A tyrosine on a loop, beside a cluster of phenylalanines, is the landmark of this site on the FKBP-type PPIase domain of trigger factor from Dichelobacter nodosus. The binder is an antibody Fv. All structures and binding effects here are computed, not measured.

Target: GDRLTLDFIGTLNGEPFEGGKGEDFCFNLGSGQMLPDFERGLQGMKAGEEKSFDVQFPEDYPSENLAGKTAQFAATLKKVEAMILP

Starting design: VH: EVQLLESGGGLVQPGGSLRLSCAASGFDVGNNVMSWVRQAPGKGLEWVSSILDFIDFTYYADSVKGRFTISRDNSKNTLYLQMNSLRAEDTAVYYCARFVFSVYRGELGQEVWGQGTTVTVSS VL: QAVLTQPASLSASPGASASLTCTLRSGINVGAKTIYWYQQKPGSPPQYLLRYKSDSNKQQGSGVPSRFSGSKDASANAGILLISGLQSEDEADYYCMIRHNDSLVFGGGTKLTVL

Modelled complex:
């Protein structure tokens, strides 16, 4: 449920791909808003930590360059904000 | 609540430039397919550009390729459209919109449109 | 060849039904596409009504009355927006849209008049 802020760089077969770099990317972990492998790769990371992991893109992903492919992402976690229950 | 608010429209001469902004609240622009759609006076809707959810991969209508650039600033939760080399035919109301096309998300969000900002390109 | 074609206008009486068509260009199969529908009243942004791919893959927009529904006519290669029990507030412009080659493509719109 934590809210994460991170930077990332994606590569496909060792090569950076267009649009694969993100800065100050935010989402709520476990919300279902991201690809499952991306969320799974970020689990357990702490602020300041850097981690690499593979992400499988679904066959129906909107980008032809990525649909059905596996890319590697290097993520740098910048901020973790705990979710506060009402 | 989920809202989009466009700004930056105005009167500009042919060959000029404008940057449109779309401030989002209630959701993250980085996690959503964000688009610009325009409507010339008395005409229908025309898609201009989109930026994909998660990946900063961008798409443009042929009529604006090479002149317009879509981008977003996740830290400000804002979508932008940089419009260069403007022509009279670019005169329109420009809407910012969040589209939901993904089948891989657990819960489908709903489409959101802003109120529009007017761009007039005239001598 | 326009990707999507809509009739420019349509008139119908209050209480009747209106069937608005969105015809896809030859070479694009309506069966493979999700058809998105929008209503726009003068001076307002478009509002999402619904989308339809099949009876098992469709979505009604939030707050959109059930008298609005989507379907397809495969023999005409067209998406259809049906508005039953027409009311005066249904008078508006109606647009269809599809995703095609990573682009979004809108139809030219139909002005619906209720008289």
């Amino acid at each position: 449920g934590d809210r994460l802020t991170l930077d990332f760089i994606g590569t496909l077969n060792g090569e950076p791909f267009e649009g694969g770099k993100g800065e100050d990317f935010c989402f709520n972990l476990g919300s279902g808003q991201m690809l499952p492998d991306f969320e799974r790769g970020l689990q357990g990371m702490k602020a300041g930590e850097e981690k690499s992991f593979d992400v499988q893109f679904p066959e129906d992903y909107p980008s032809e360059n990525l649909a059905g492919k596996t890319a590697q992402f290097a993520a740098t976690l910048k901020k973790v904000e705990a979710m506060i229950l009402p | 609540e989920v809202q989009l608010l466009e700004s930056g429209g105005g009167l500009v001469q042919p060959g000029g430039s404008l940057r449109l902004s779309c401030a989002a609240s209630g959701f993250d622009v980085g996690n959503n397919v964000m688009s610009w759609v325009r409507q010339a006076p008395g005409k229908g809707l025309e898609w201009v550009s989109s930026i994909l959810d998660f990946i900063d991969f961008t798409y443009y209508a042929d009529s604006v390729k090479g002149r317009f650039t879509i981008s977003r600033d996740n830290s400000k939760n804002t979508l932008y459209l940089q419009m260069n080399s403007l022509r009279a035919e670019d005169t329109a109301v420009y809407y910012c919109a969040r589209f939901v096309f993904s089948v891989y998300r657990g819960e489908l969000g709903q489409e959101v449109w802003g109120q529009g900002t007017t761009v007039t390109v005239s001598s | 060849q326009a990707v999507l074609t809509q009739p420019a206008s349509l008139s119908a009486s209050p209480g009747a039904s209106a069937s608005l068509t969105c015809t896809l260009r030859s070479g694009i199969n309506v069966g493979a596409k999700t058809i998105y529908w929008y209503q726009q009243k003068p001076g307002s942004p478009p509002q999402y009504l619904l989308r339809y791919k099949s009876d098992s893959n469709k979505q009604q927009g939030s707050g959109v009355p059930s008298r609005f529904s989507g379907s397809k006519d495969a023999s005409a290669n067209a998406g259809i927006l049906l508005i039953s029990g027409l009311q005066s507030e249904d008078e508006a412009d109606y647009y269809c849209m599809i995703r095609h080659n990573d682009s979004l493509v809108f139809g030219g719109g139909t002005k619906l008049t209720v008289l």

That tyrosine is target Y61. Numbering runs sequentially along each chain, not by an antibody scheme. Each design modifies the incumbent, the best so far, and its changes carry forward only if it takes over.

## Design 1

Heavy-chain F54 nestles among target F8, F25, M34, F38, F57 and F73. If the incumbent acquires F54->H, which way does binding move?

Downward, the prediction says, and no reliable pose emerges. Histidine is probably too polar for this oily pocket.

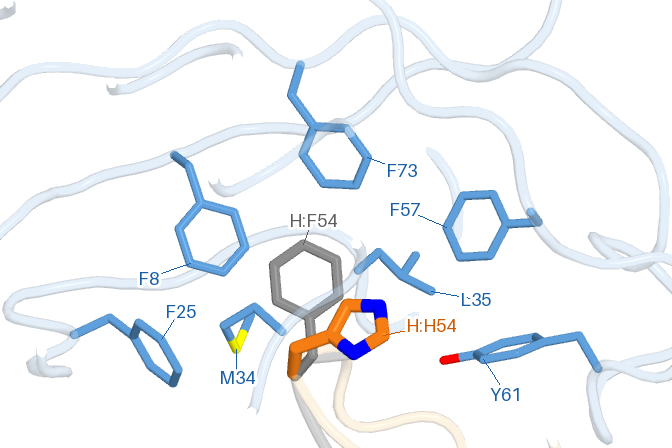
Heavy-chain F54->H, old side chain gray and new orange, with target F8, F25 and F73 in blue. Here and below, any dashes link polar atoms that lie close in one sampled model; some don't hold up in repeat predictions, and the text doesn't count them.

## Design 2

Heavy-chain N31 touches target F25 and hydrogen-bonds to Q33 and the C26 backbone; heavy-chain R105 grazes target G32 and Q33. Is N31->R with R105->N an upgrade?

No, it is a predicted downgrade. Without a dependable pose, neither change can be singled out.

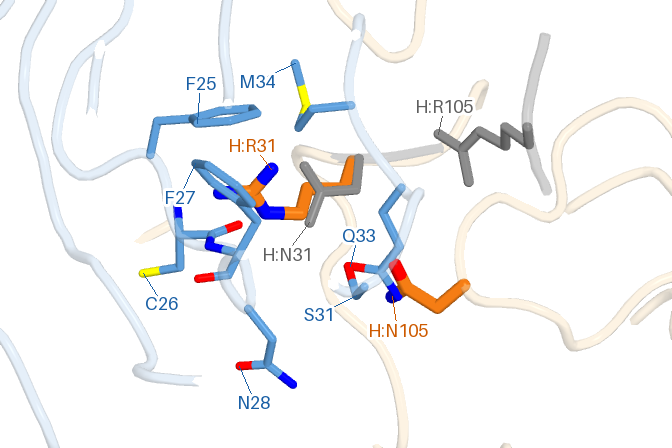
Heavy-chain N31->R and R105->N, overlaid on the earlier pose near target F25, C26 and Q33.

## Design 3

Heavy-chain D28 forms a salt bridge with target R3. Is D28->Y likely to make the binder stickier?

No, it is modelled as less sticky. Its placement is uncertain, but losing the charge pair is a plausible cause.

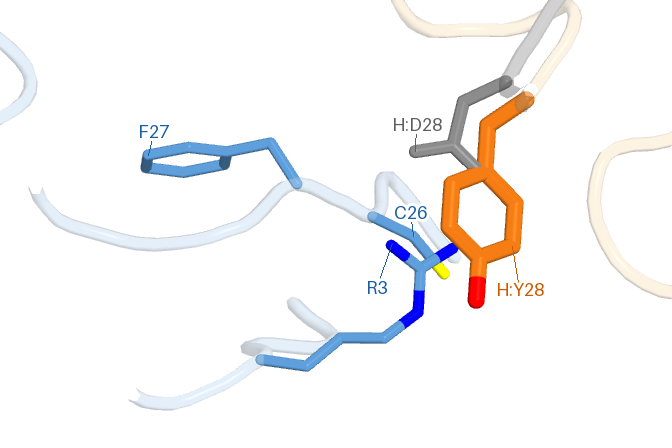
Heavy-chain D28->Y, overlaid on the earlier pose near target R3, C26 and F27.

## Design 4

Heavy-chain I55 touches target F17, G19, F57, L66 and F73; heavy-chain N31 and R105 still border target Q33. How do N31->S, I55->L and R105->T together affect complex formation?

It is predicted to be favoured, making this the incumbent. Serine rests against target Q33, leucine meets target F17, F57, Y61 and F73, and threonine makes no lasting contact. Heavy-chain D28 and V33 gain contacts with target Q33 and P62 respectively, while heavy-chain Y104 leaves target Y61. The loops may settle better, but no single change earns the credit.

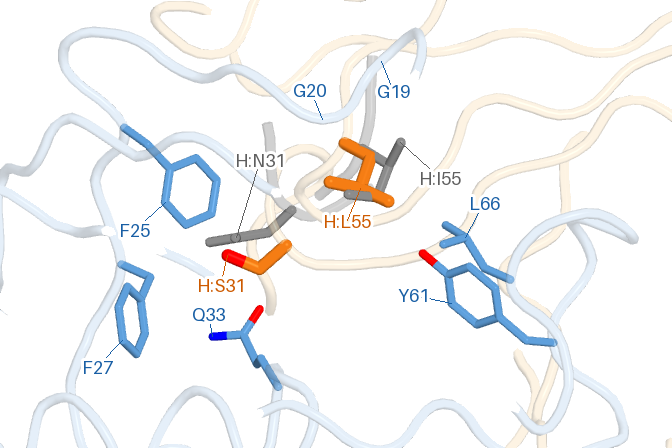
Heavy-chain I55->L and N31->S near target G19, Q33 and Y61.

## Design 5

Heavy-chain G109 has no persistent target contact. Does G109->L tend to improve or spoil binding?

It is predicted to spoil it badly, leaving no trustworthy pose. Contacts do not explain this; perhaps the loop needs glycine's flexibility or small size.

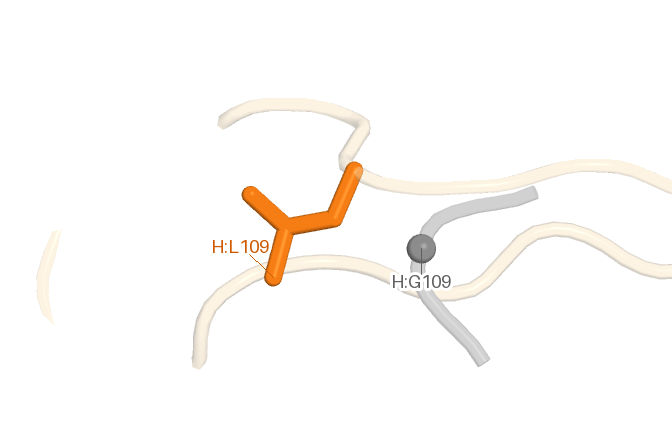
Heavy-chain G109->L, overlaid on the earlier pose, with no target residue near enough to draw.

## Design 6

Heavy-chain L52 touches target Y61 and P62, heavy-chain L55 the aromatic cluster, and heavy-chain L108 target G32 and Q33. Do L52->G, L55->P and L108->P leave binding intact?

No, predicted binding is severely impaired, and the pose is unresolved. Removing these leucines probably costs packing, and prolines may distort the loops.

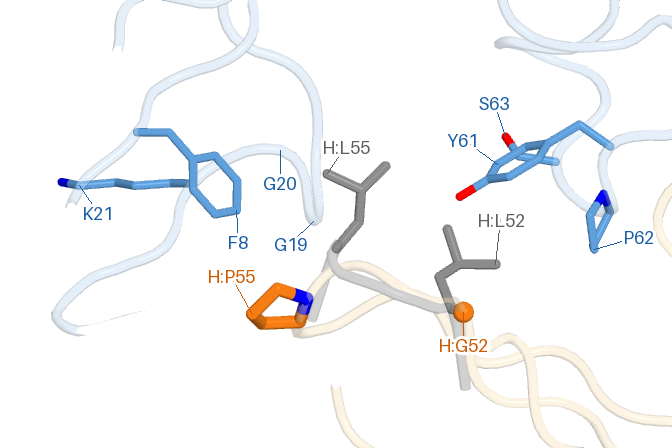
Heavy-chain L55->P and L52->G near target G19, Y61 and P62.

## Design 7

Heavy-chain F101 lies against target D60 and P62. Light-chain R99 touches target Y61 and P62 and hydrogen-bonds to the E59 and Y61 backbones. With F101->D and R99->M, where would binding go?

Down, in the model. Aspartate sits near target D60, methionine finds no stable partner, and heavy-chain hydrogen bonds to target Q33 and G19 vanish. Charge repulsion and lost bonds may both contribute.

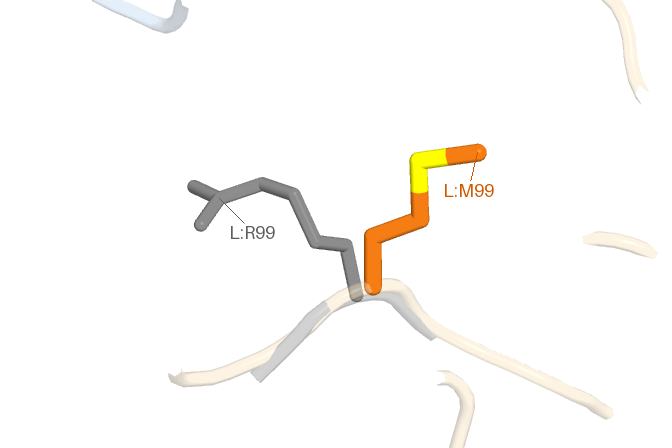
Light-chain R99->M, the old binder overlaid on the new pose, with no target residue near enough to draw.

## Design 8

Heavy-chain D28 now pairs with target R3 and hydrogen-bonds to target Q33 through both side chain and backbone. Is D28->L an upgrade?

No, it is a computed downgrade. Leucine touches target F27 and keeps the backbone bond to Q33, and new packing appears at target M34 and E64. As with tyrosine, a larger uncharged group apparently cannot replace aspartate's polar interactions.

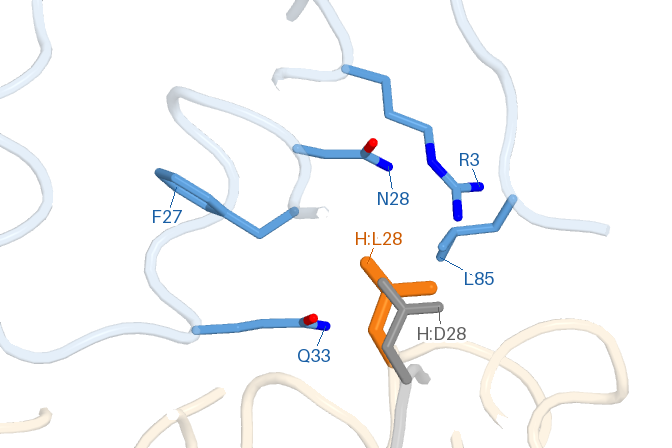
Heavy-chain D28->L near target R3, F27 and Q33.

## Design 9

Heavy-chain G30 brushes target F25, heavy-chain F54 fills the pocket, and light-chain R99 holds the target's Y61 loop. Are G30->A, F54->Y and R99->K likely to make the binder stickier?

No, it is predicted to be far less sticky, with no convincing pose. Burying tyrosine's hydroxyl may be costly, though the other changes could matter too.

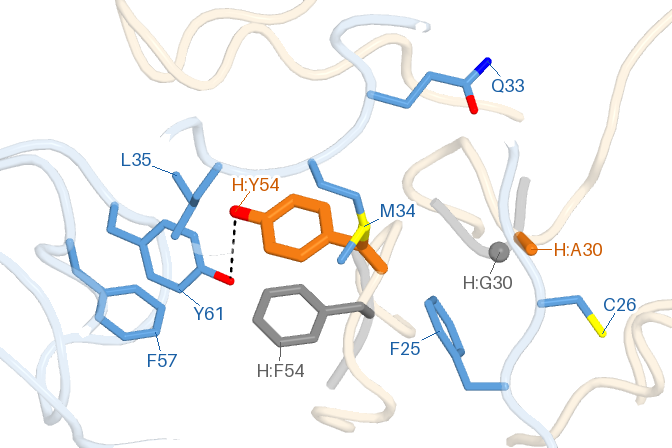
Heavy-chain F54->Y and G30->A near target F25, M34 and Y61.

## Design 10

Heavy-chain F57 rests on target E18 and G19. What does heavy-chain F57->L do to complex formation?

It is predicted to favour it, and this design becomes the incumbent. Leucine touches the same residues, so contacts do not explain the gain, but a ring seems unnecessary here.

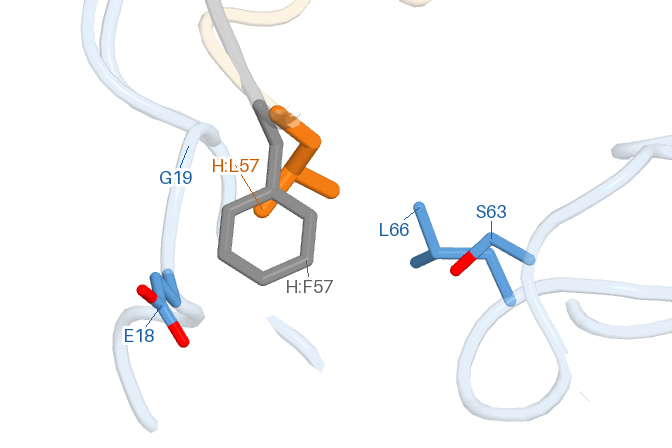
Heavy-chain F57->L near target E18, G19 and L66.

## Design 11

Light-chain D102 hydrogen-bonds to the backbone of target E64. Would D102->R improve or spoil binding?

The model has it spoiling binding substantially. Arginine lies against target P62 and E64 without forming a salt bridge. Heavy-chain D28 trades target Q33 for R3, while heavy-chain V103 and Y104 gain packing. These shifts suggest a less favourable seating of the binder; a nearby opposite charge guarantees nothing.

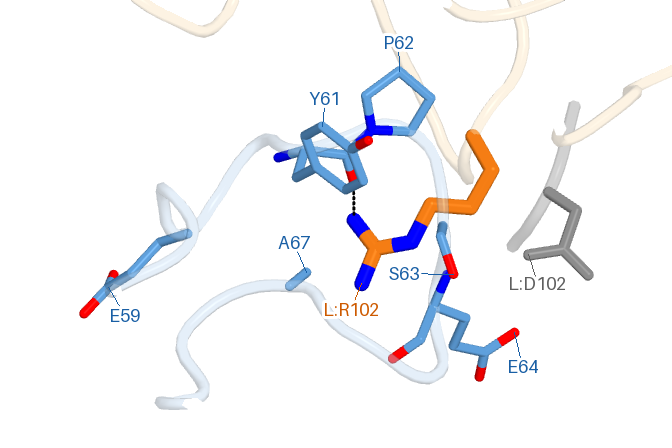
Light-chain D102->R near target P62, S63 and E64.

## Design 12

Heavy-chain F54 occupies the pocket, while light-chain R99 holds the target's Y61 loop and now pairs with target E64. Does binding stay intact with F54->L and R99->H?

No, it is predicted to weaken. Leucine stays in the pocket but misses target L35 and F57. Histidine bonds to the target D60 backbone in place of arginine's contacts, and heavy-chain D56 loses its bond to target G19. Both replacements may lack reach.

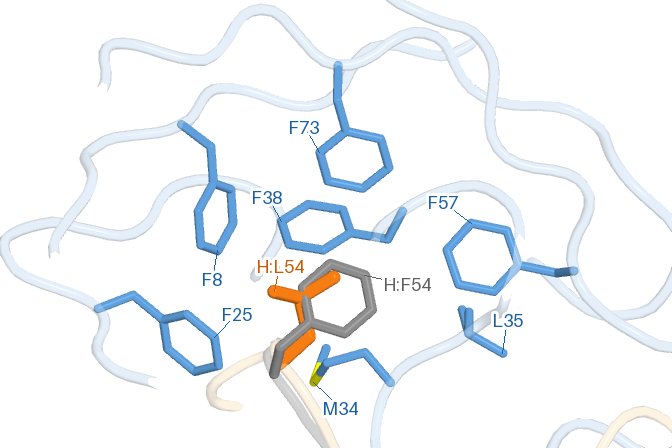
Heavy-chain F54->L near target F8, L35, F57 and F73.

## Design 13

Heavy-chain F27 skims target Q33, and heavy-chain F101 covers target D60, Y61 and P62. If the incumbent acquires F27->S and F101->K, which way does binding move?

Sharply downward, by prediction, with no settled pose. Losing the rings could cost both interface packing and internal loop support.

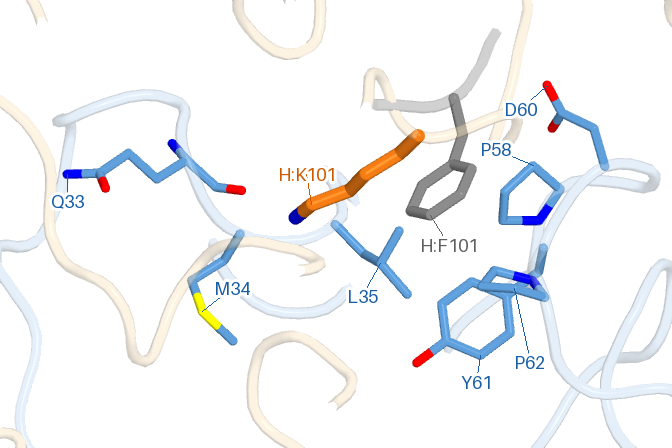
Heavy-chain F101->K, overlaid on the earlier pose near target D60, Y61 and P62.

## Design 14

Heavy-chain S31 touches target Q33, and light-chain D102 bonds to the target E64 backbone. Is S31->D with D102->M an upgrade?

No, it is a large predicted downgrade, of uncertain geometry. Methionine cannot reproduce aspartate's hydrogen bond, and the added heavy-chain charge may also hurt.

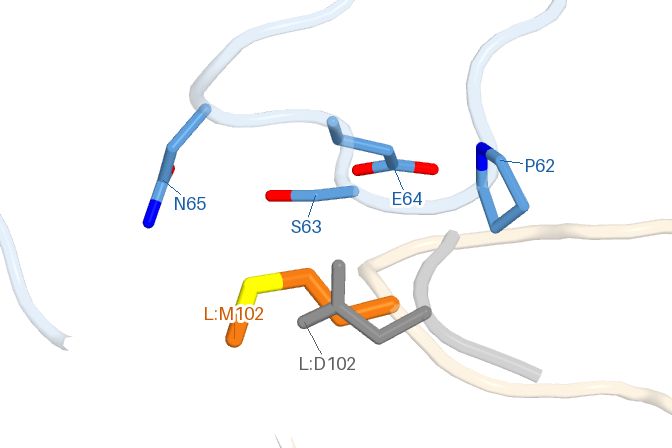
Light-chain D102->M near target P62, E64 and N65.

## Design 15

Heavy-chain S31 touches target Q33, heavy-chain N32 hydrogen-bonds to it, and heavy-chain V103 meets target P36 and P58. Are S31->Q, N32->S and V103->G likely to make the binder stickier?

No, predicted binding is about unchanged, so the incumbent stays. Glutamine reaches target F27 and M34, serine disengages, and glycine only grazes target P36. Some contacts with target Q33 and L35 also disappear elsewhere. Gains and losses may cancel.

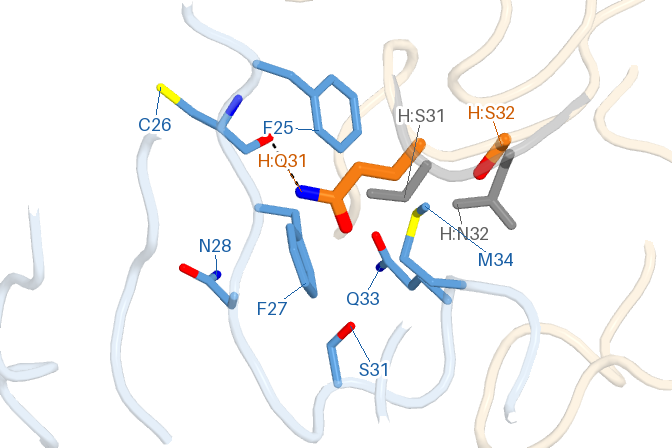
Heavy-chain S31->Q and N32->S near target F27, Q33 and M34.

## Design 16

Heavy-chain L55 touches target F17, G19, F57, Y61 and F73; light-chain K53 forms a salt bridge with target E59. How do L55->I and K53->R affect complex formation?

It is predicted to be strongly favoured, giving a new incumbent. Isoleucine, the starting residue, adds target L66, while arginine keeps the bridge and also lies against target E59. Light-chain N101 gains a bond to target E64 as light-chain R99 loses one to target E59. Closer packing may explain the gain, though neither change is tested alone.

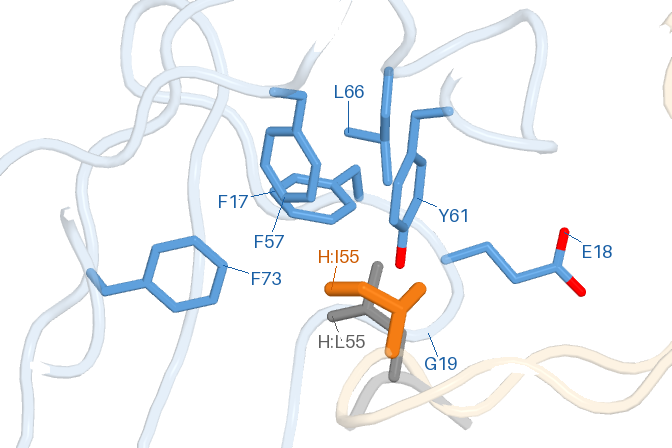
Heavy-chain L55->I near target F17, Y61, L66 and F73.

## Design 17

Heavy-chain D53 touches and hydrogen-bonds to target Y61, next to heavy-chain F54 in the pocket. Do D53->I and F54->R tend to improve or spoil binding?

They are expected to spoil it severely, and no clear pose results. The pair probably sacrifices a hydrogen bond while forcing a charge among hydrophobic residues.

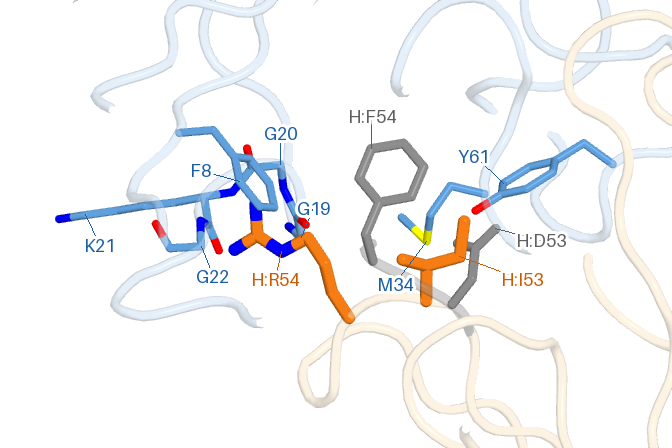
Heavy-chain F54->R and D53->I, overlaid on the earlier pose near target F8, M34 and Y61.

## What the target wants

Design 16 is the overall best, predicted to bind far better than the start. It carries heavy-chain N31->S, F57->L and R105->T, plus light-chain K53->R.

Final design: VH: EVQLLESGGGLVQPGGSLRLSCAASGFDVGSNVMSWVRQAPGKGLEWVSSILDFIDLTYYADSVKGRFTISRDNSKNTLYLQMNSLRAEDTAVYYCARFVFSVYTGELGQEVWGQGTTVTVSS VL: QAVLTQPASLSASPGASASLTCTLRSGINVGAKTIYWYQQKPGSPPQYLLRYRSDSNKQQGSGVPSRFSGSKDASANAGILLISGLQSEDEADYYCMIRHNDSLVFGGGTKLTVL

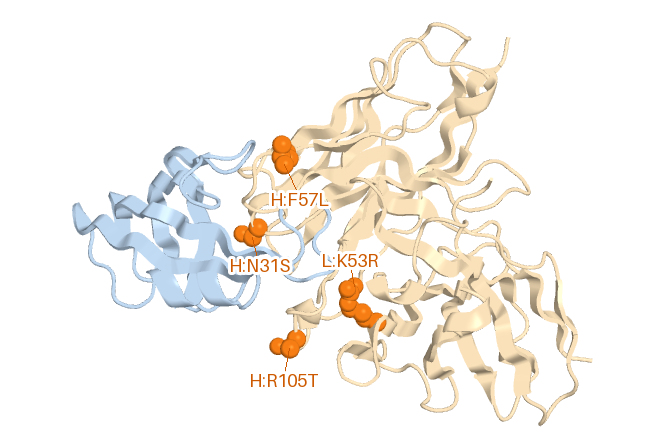
The final complex, target pale blue and binder pale orange, with side chains that differ from the start as orange spheres.

The predictions favour a hydrophobic centre: phenylalanine at heavy-chain 54 in the aromatic pocket, and a branched aliphatic residue at 55, isoleucine in the best design. They favour keeping heavy-chain L52, D53 and F101 around target Y61, although these are only changed in combinations. Leucine suits heavy-chain 57 better than phenylalanine.

At the rim they favour specific polar partners: heavy-chain D28 for target Q33 or R3, light-chain R53 for target E59, and light-chain R99 and D102 for the target backbone at Y61 and E64.

They disfavour bulky uncharged residues at heavy-chain 28, leucine in place of heavy-chain G109, and charge reversal at light-chain 102. Every design that replaces heavy-chain F54, puts a charge at heavy-chain 101 or introduces prolines into the contact loops is also predicted to bind worse.